Target, a DUF2691 family protein from Vallitalea (the sequence may be one domain of it): MEKRGVRFLVPNEYGHLLQDVLNTVDVERYFWHIDSDEIYISNDNEGIIDNLFSRDKKNNILSGKKFKKLISENIYSTIFGEFKAFTKRSEVTEVNTYEDFIKSKCEIVLLIVDSIYYDIYCKDINTILSIYESAVQSGYDNVEFIDEKDTRTRLLVW
Starting binder, a 69-residue minibinder: SKKLEEIKEALEESEDKLKKRIAIIIEEYEASGDTSAEAEADLIKKLENAKKMSQKAYKFRVILILRSN

Structure prediction before any mutation:
């Protein structure tokens, strides 16, 4: 069976889930293309206080250092997200299907649907295994590998 | 006002996104071929959750619009 990635259910809670689920990935080495997101910074006293990521499409490609800083230094709620990792900024391209993913230089796709459904597609088998083990260690529900039997037709939330 | 216009645009976007989510959820259910009671309960749960999360996202968008300059 060919492993394409990992999927699992996370708690619908404020926190730093992007940091947590990507804990074993060296996120700083990639440029991150953020196609779409509904992710909100919160604090205990004021509730929702800001967007985690810019709404400006001109600023939807982040260096790995900036991405790491945002996901590790803030408390936020994730509702939707489409994150695509590339080793070089010049390689960033539209990745809308699994076929697009395989043909491109994209290395990781993270999809967040309805706050609790996380799907992570990845080309590197060692990264897949490390994400799986970290998810199991974190106690997430329904942790399973995504394989060639996957019926998802789009690597998009919408 | 400008804020009111932004709130109306956010509502339209929220409604469009929810329609797309519902279509995907139904498409996946139909593609599975599973008509069991368990699959039907899962479908209903996913549809209900999608609606709740769309409303939550819209609420957060409105809060940020109202707090903006």
């Amino acid at each position: 069976m060919e492993k394409r990635g990992v999927r699992f259910l996370v708690p619908n809670e404020y926190g730093h889930l992007l940091q947590d689920v990507l804990n074993t990935v060296d996120v700083e080495r990639y440029f991150w293309h953020i196609d779409s997101d509904e992710i909100y910074i919160s604090n205990d006293n004021e509730g929702i206080i800001d967007n985690l990521f810019s709404r400006d499409k001109k600023n939807n490609i982040l260096s790995g250092k900036k991405f790491k800083k945002l996901i590790s230094e803030n408390i936020y709620s994730t509702i939707f997200g489409e994150f695509k990792a590339f080793t070089k900024r010049s390689e960033v391209t539209e990745v809308n299907t699994y076929e697009d993913f395989i043909k491109s230089k994209c290395e990781i796709v993270l999809l967040i649907v309805d706050s609790i459904y996380y799907d992570i597609y990845c080309k590197d088998i060692n990264t897949i295994l490390s994400i799986y083990e970290s998810a199991v260690q974190s106690g997430y529900d329904n942790v399973e590998f995504i394989d060639e039997k996957d019926t998802r037709t789009r690597l998009l939330v919408w | 006002s400008k804020k009111l216009e932004e709130i109306k645009e956010a509502l339209e976007e929220s409604e469009d996104k929810l329609k797309k989510r519902i279509a995907i959820i139904i498409e996946e259910y139909e593609a599975s071929g599973d008509t069991s009671a368990e699959a039907e309960a899962d479908l209903i749960k996913k549809l209900e959750n999608a609606k709740k999360m769309s409303q939550k996202a819209y609420k957060f968008r409105v809060i940020l619009i109202l707090r903006s300059n």

The site on the target combined a sheet surface with nearby loops. Its strands supplied a greasy patch of Tyr40, Ile48, Ile49, Ile79 and Phe80, with the acidic Glu38 close by. Its loops added Arg55, Asp114 and the chain's last stretch, from Thr151 to Trp158, which carried two arginines and ended in a large, exposed tryptophan. A binder here had to cover oily surface and answer charges of both signs.

The starting binder met this site with two helices. From helix 1, Lys17, Lys20, Arg21 and Ile24 packed on the target's Trp158, while Glu27 formed a salt bridge with the target's Arg154. Lys17 also paired with the target's Glu38, and Arg21 with its Asp114. From helix 2, Phe60 and Leu64 covered the greasy strands, Arg61 reached Glu38 and Tyr40, and Asn49 hydrogen-bonded to the backbone of Asp114. The structures and the binding effects described here are all computed predictions, not laboratory findings. Each mutant below was compared with the working design, meaning the best one so far, which at the outset was the starting binder.

The mutation Phe60Trp, in helix 2, was predicted to leave the stability of the complex about the same, so the working design did not change. Phe60 had packed on the target's Tyr40, Ile48 and Ile79. Trp60 kept all three and added Ser77. A likely reading is that one large aromatic side chain simply replaced another on the same oily patch.

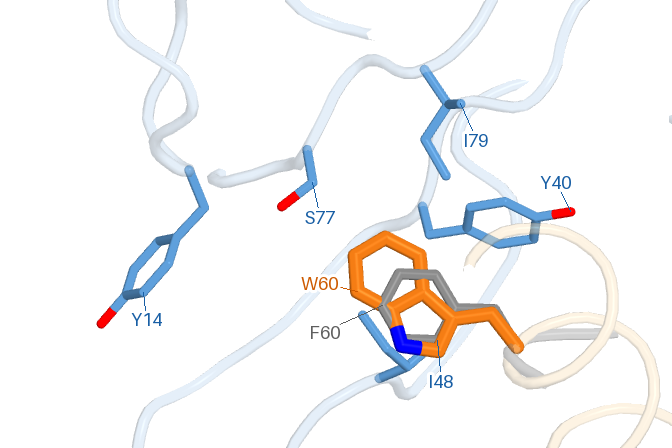
Phe60Trp in close-up, with the old side chain in gray, the new one in orange and the target's residues, including Tyr40, Ile48, Ser77 and Ile79, in blue. The close-ups each come from a single predicted structure, whose polar contacts are dashed; some don't hold up in repeat predictions, and the text doesn't count them.

The mutation Asn49Gln, nearer the start of helix 2, was predicted to stabilize the complex, and it was carried forward. Asn49 had made a hydrogen bond to the backbone of the target's Asp114. Gln49 kept that bond and also packed on the target's Ile116, probably because its side chain is longer. The exchange was not free of losses: Ile24 and Glu27 of the binder both lost their contacts with the target's Arg154.

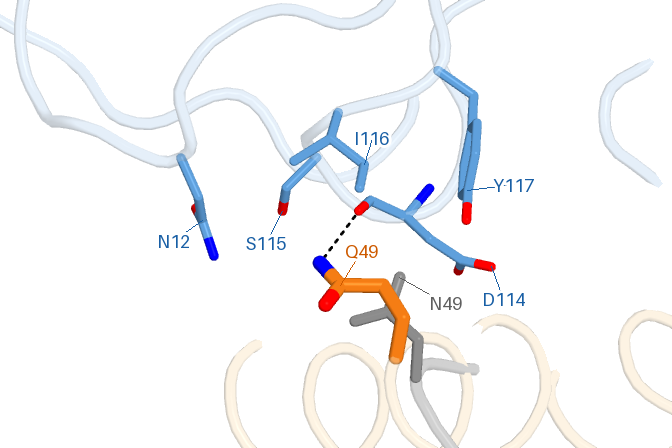
Asn49Gln in close-up, with the target's Asp114, Ser115, Ile116 and Tyr117 among the residues drawn.

The next mutant paired Gln49Asn with Lys59Glu, both in helix 2, and was predicted to destabilize the complex. The working design kept Gln49 and Lys59. Asn49 held the hydrogen bond to the backbone of the target's Asp114 but lost the packing on Ile116. Residue 59 had no steady contact with the target as either lysine or glutamate. The return to the shorter Asn49 probably contributed, since the reverse change had helped by itself, but the effect of Lys59Glu was not isolated. A regained salt bridge between the binder's Arg61 and the target's Glu38 did not make up the difference.

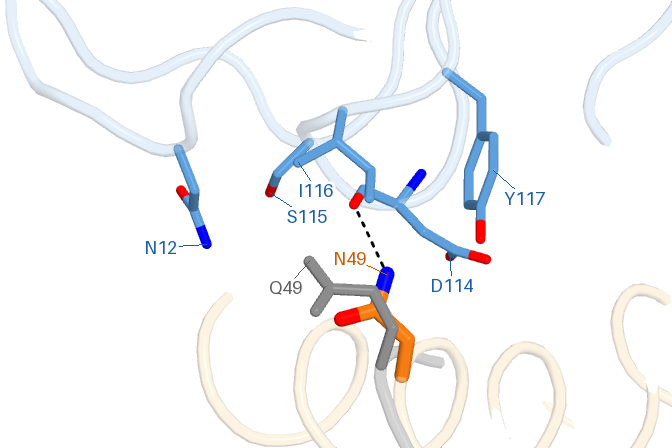
Gln49Asn in close-up, with the target's Asp114, Ser115, Ile116 and Tyr117 among the residues drawn.

Lys17Asp, in helix 1, was expected to hurt binding, and the mutation was not kept. Lys17 had formed a salt bridge with the target's Glu38 while packing on Trp158. Asp17 still packed on Trp158, but now placed a negative charge near the negative Glu38. Repulsion in place of attraction is the simplest explanation. The binder's Arg61 picked up a salt bridge with Glu38, evidently not enough to compensate.

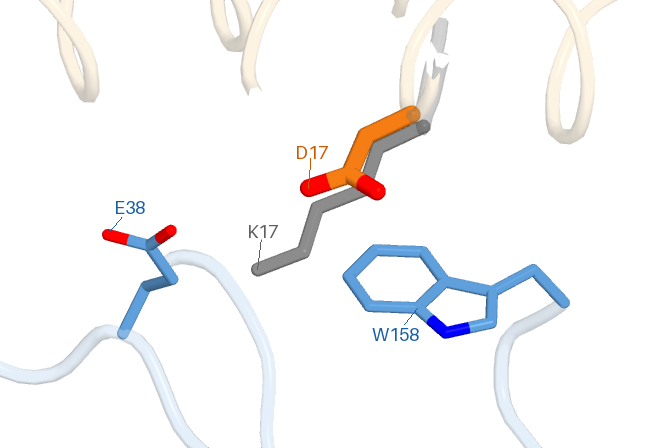
Lys17Asp in close-up, with the target's Glu38 and Trp158.

Phe60Leu returned to the greasy patch and was predicted to make little difference to the complex, so Phe60 stayed in the working design. Leu60 still packed on the target's Tyr40 but exchanged Ile48 and Ile79 for Ile49. Around it, the binder's Leu64 lost Ile48, while Arg67 moved its hydrogen bonds from the backbone of Glu46 and Ile48 to that of Gly47. Leucine is smaller than phenylalanine but still oily, which may be why the change was tolerated.

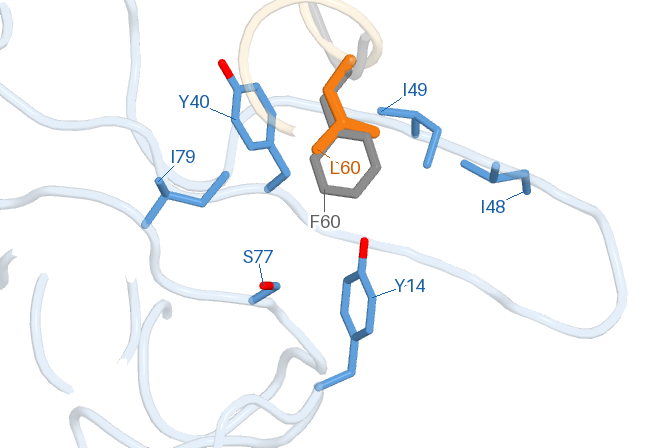
Phe60Leu in close-up, with the target's Tyr40, Ile48, Ile49 and Ile79 among the residues drawn.

The mutations Lys20Arg, in helix 1, and Arg61Tyr, in helix 2, were made together and were predicted to destabilize the complex strongly. Neither was carried forward. Arg20 looked better placed than Lys20, packing on the target's Trp158 and hydrogen-bonding to its backbone. Tyr61, however, gave up Arg61's packing on the target's Tyr40 for packing on Arg55, and the binder's Arg21 lost Phe80 and Trp158. The pair was not separated, so the blame cannot be assigned to either mutation.

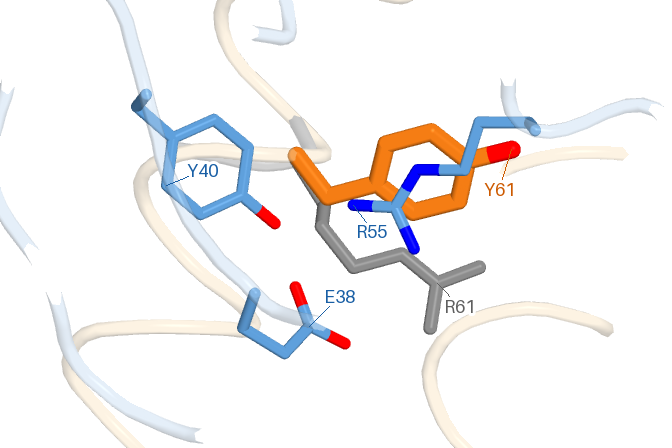
Arg61Tyr in close-up, with the target's Glu38, Tyr40 and Arg55.

Arg21Val, in helix 1, was predicted to be strongly destabilizing, and Arg21 was retained. Arg21 had formed a salt bridge with the target's Asp114 and packed on Phe80, Val113 and Trp158. Val21 touched only Trp158. The whole binder also shifted on the target: Lys17 exchanged its salt bridge with Glu38 for one with Glu82, and Ile24 came away from Trp158. The short, uncharged valine could not replace either the reach or the charge of arginine, which probably explains much of the loss.

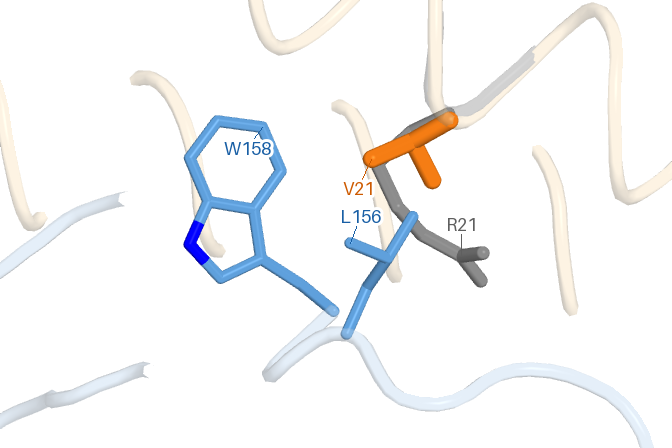
Arg21Val in close-up, with the old binder laid onto the new pose and the target's Leu156 and Trp158 drawn.

Lys17Ile and Ile24Lys, both in helix 1, formed the next mutant, which was predicted to bind far less well than the working design and was set aside. Ile17 still packed on the target's Trp158 but had no charge with which to pair with Glu38. Lys24 lost Ile24's packing on Trp158 and sat near the target's Arg154, positive beside positive. Either change could plausibly have hurt, but they were not tested apart.

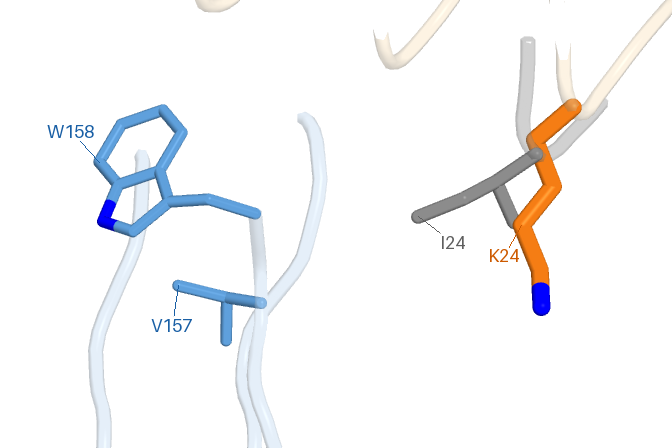
Ile24Lys in close-up, with the target's Val157 and Trp158.

Lys17Glu in helix 1 and Lys56Ile in helix 2 were then combined, and the pair was expected to hurt binding badly. The working design stayed as it was. Before the change, Lys17 had paired with the target's Glu38 and packed on Trp158, and Lys56 had packed on Ile79. The prediction did not settle on a reliable placement for the mutant, so its new contacts cannot be read. Glu17 would bring a negative charge toward Glu38, a possible cause, but the share due to Lys56Ile remains unknown.

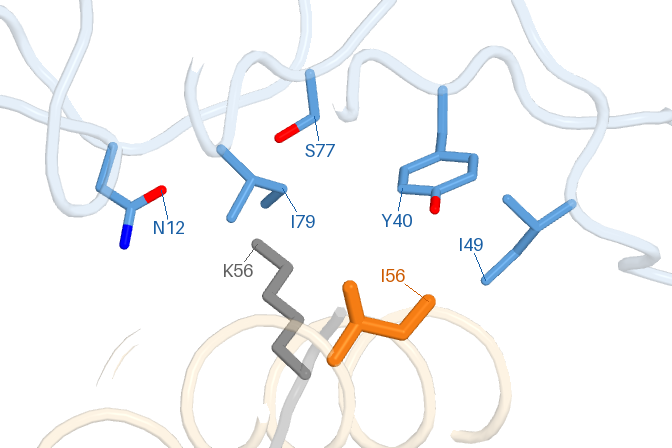
Lys56Ile in close-up, with the target's Tyr40, Ile49, Ser77 and Ile79 among the residues drawn.

Phe60Val was predicted to destabilize the complex, and Phe60 was kept again. Val60 held on to the target's Tyr40 but lost Ile48 and Ile79. The binder's Leu64 also lost Ile48, and Arg67 lost its hydrogen bonds to the backbone of Glu46 and Ile48. Valine is oily, as leucine is, but smaller, so it probably filled too little of the patch.

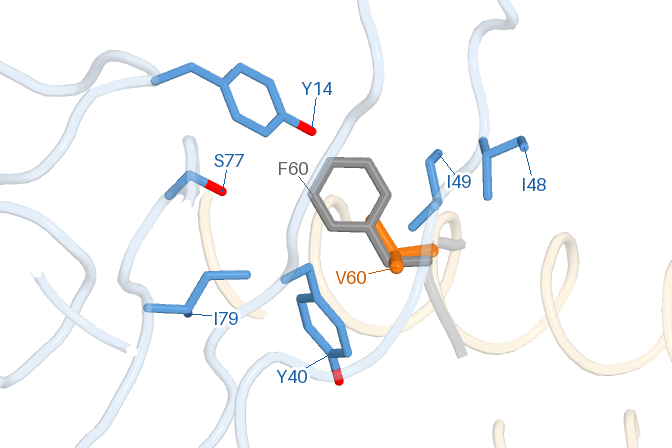
Phe60Val in close-up, with the target's Tyr40, Ile48, Ile49 and Ile79 among the residues drawn.

Gln49Asn and Ser54Ile, both in helix 2, were introduced together and were predicted to stabilize the complex. Both were carried forward. Ser54 had made no steady contact with the target, whereas Ile54 packed on Phe80 and Trp158, a natural match of oily surfaces. Asn49 was left with only a slight contact with Asp114. The binder's Arg21 rearranged, giving up its salt bridge with Asp114 for a hydrogen bond to the backbone of Val157, and Ile24 gained packing on Leu156. The new oily contact is the likeliest source of the gain, although this comparison alone did not separate the two mutations.

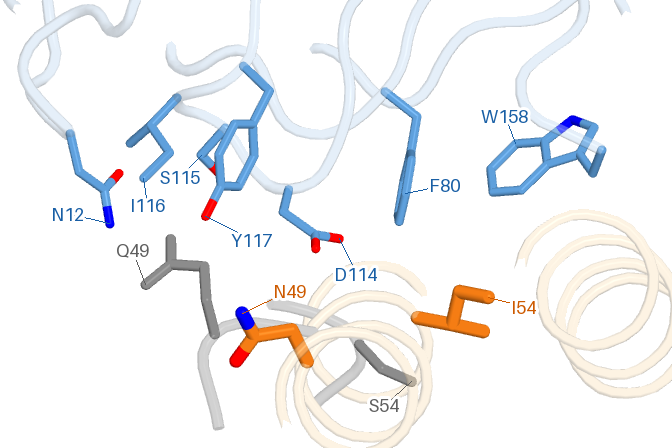
Gln49Asn and Ser54Ile in close-up, with the target's Phe80, Asp114, Ile116 and Trp158 among the residues drawn.

Met53Gln and Tyr58Phe, in helix 2, were tried on this new working design and were predicted to destabilize the complex, so neither was adopted. Met53 had packed on the target's Ile79, Phe80 and Asp114. Gln53 gained a hydrogen bond to Ser115 but lost both oily neighbors. Residue 58 made no steady contact with the target before or after. Losing the greasy contacts is a reasonable explanation, though this mutant could not show whether Tyr58Phe mattered.

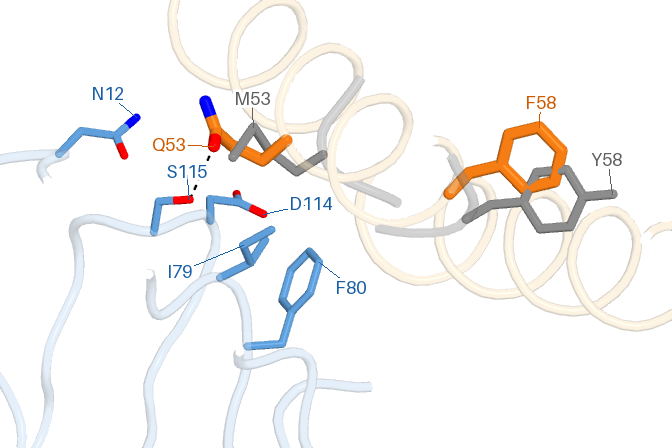
Met53Gln and Tyr58Phe in close-up, with the target's Ile79, Phe80, Asp114 and Ser115 among the residues drawn.

Met53Gln by itself was also expected to hurt, and Met53 remained. Gln53 hydrogen-bonded to the target's Asn12 and Ser115 but again lost Ile79 and Phe80. The binder's Arg21 recovered its salt bridge with Asp114, yet the complex was still predicted to be weaker. A polar side chain seems a poor exchange for methionine beside these oily residues, even when it finds hydrogen bonds.

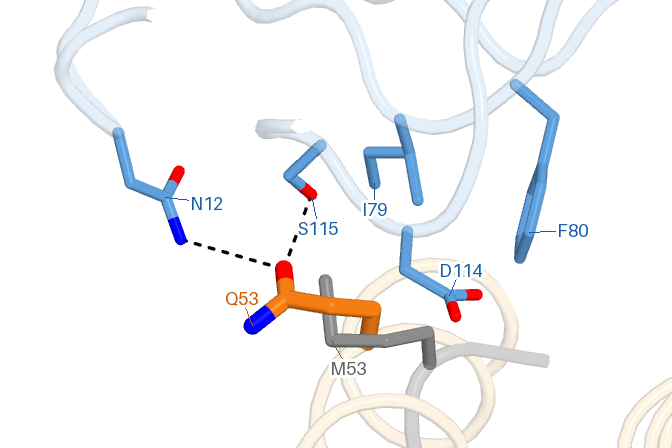
Met53Gln in close-up, with the target's Asn12, Ile79, Phe80, Asp114 and Ser115.

Arg61Gln, in helix 2, was predicted to destabilize the complex strongly, and Arg61 stayed. Arg61 had formed a salt bridge with the target's Glu38 and packed on Tyr40 and Arg55. Gln61 kept only a hydrogen bond to Glu38. Its side chain is shorter and uncharged, so it probably could not supply both the charge pairing and the packing.

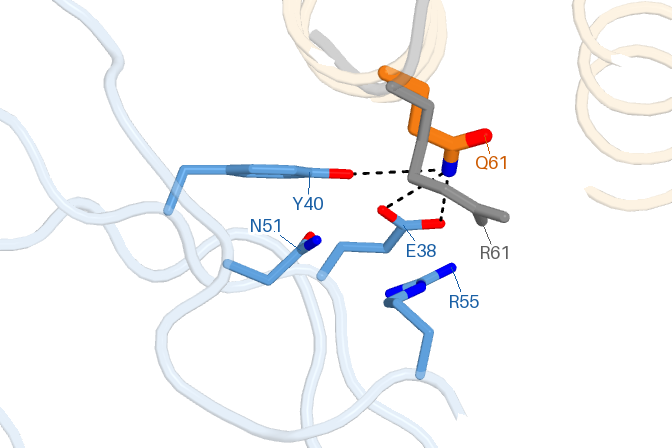
Arg61Gln in close-up, with the target's Glu38, Tyr40, Asn51 and Arg55.

Lys17Gln in helix 1 and Phe60Leu in helix 2 were tested together, and the complex was predicted to be much less stable. The working design was unchanged. Gln17 made only a marginal contact with the target's Glu38, without Lys17's salt bridge or its packing on Trp158. Leu60 was left with a marginal contact with Ile79, and the binder shifted as a whole. Phe60Leu had been nearly neutral in an earlier background, so the loss of lysine's charge is a plausible contributor, but the two effects were not separated here.

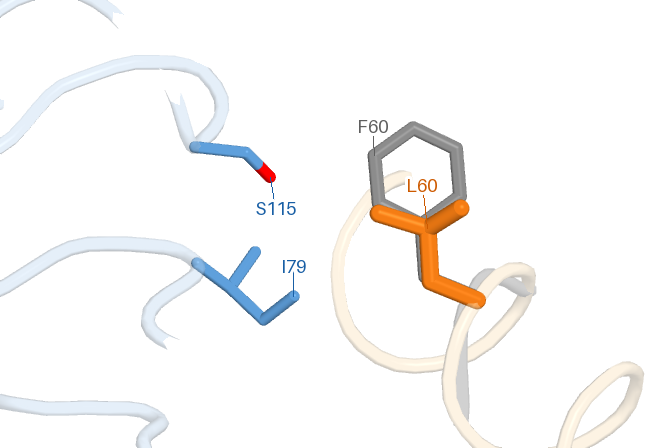
Phe60Leu in close-up, with the old binder laid onto the new pose and the target's Ile79 and Ser115 drawn.

Glu27Gly, in helix 1, was predicted to destabilize the complex and was not kept. Glu27 had formed a salt bridge with the target's Arg154, along with a hydrogen bond and packing on Thr153. Gly27 has no side chain to make such contacts and touched nothing steadily, which probably accounts for the loss. Arg21 again regained its salt bridge with Asp114, without rescuing the complex.

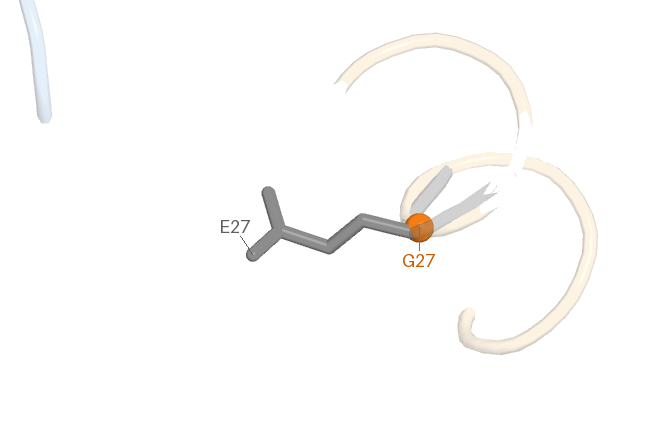
Glu27Gly in close-up, with the old binder laid onto the new pose and no target residue close enough to be drawn.

The best design overall was therefore the one that combined Asn49 with Ile54: SKKLEEIKEALEESEDKLKKRIAIIIEEYEASGDTSAEAEADLIKKLENAKKMIQKAYKFRVILILRSN

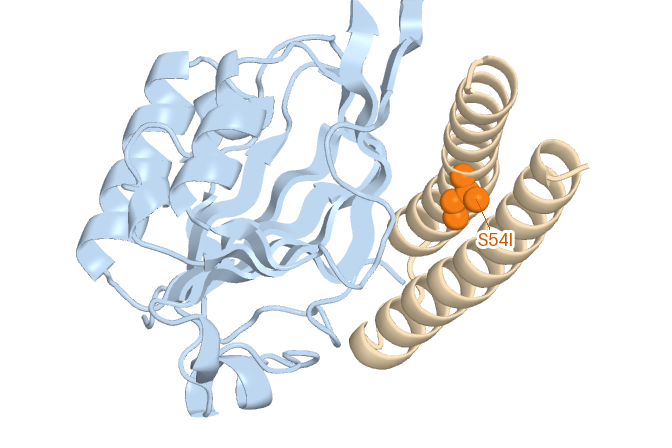
The whole final complex, with the target in pale blue, the binder in pale orange and the side chains that differ from the start as orange spheres.

Because residue 49 had gone from asparagine to glutamine and back, the final design differed from the starting binder only by Ser54Ile. That direct comparison isolates the mutation, and its predicted benefit was large.

The predictions favor a binder that treats this target as an oily surface edged with charge. At position 54, facing the target's Phe80 and Trp158, they favor isoleucine over serine. Position 53 calls for an oily side chain such as methionine; glutamine's new hydrogen bonds did not repay the lost packing. Position 60 needs enough oily bulk for the patch around Tyr40, Ile48 and Ile79: phenylalanine and tryptophan fared about equally, leucine was tolerated alone, and valine fell short.

Charge matters around that core. Arginine at position 61 suits the target's Glu38 and Tyr40, and glutamine was a poor substitute. Lysine at position 17 also suits Glu38. Aspartate there hurt by itself, while glutamate, glutamine and isoleucine appeared only in failing pairs. Glutamate at position 27 answers the target's Arg154. Arginine at position 21 was far better than valine, but its salt bridge with Asp114 is no sure sign of a better complex, since it returned in several weaker mutants.

Some lessons are less certain. Glutamine beat asparagine at position 49 in the starting binder, but was not tested alongside Ile54. Isoleucine at position 24 fits beside Trp158, though its replacement by lysine was tested only in a pair. The changes to avoid are negative charge near Glu38, polar side chains in place of oily ones against Ile79 and Phe80, and small side chains where the interface needs reach or bulk.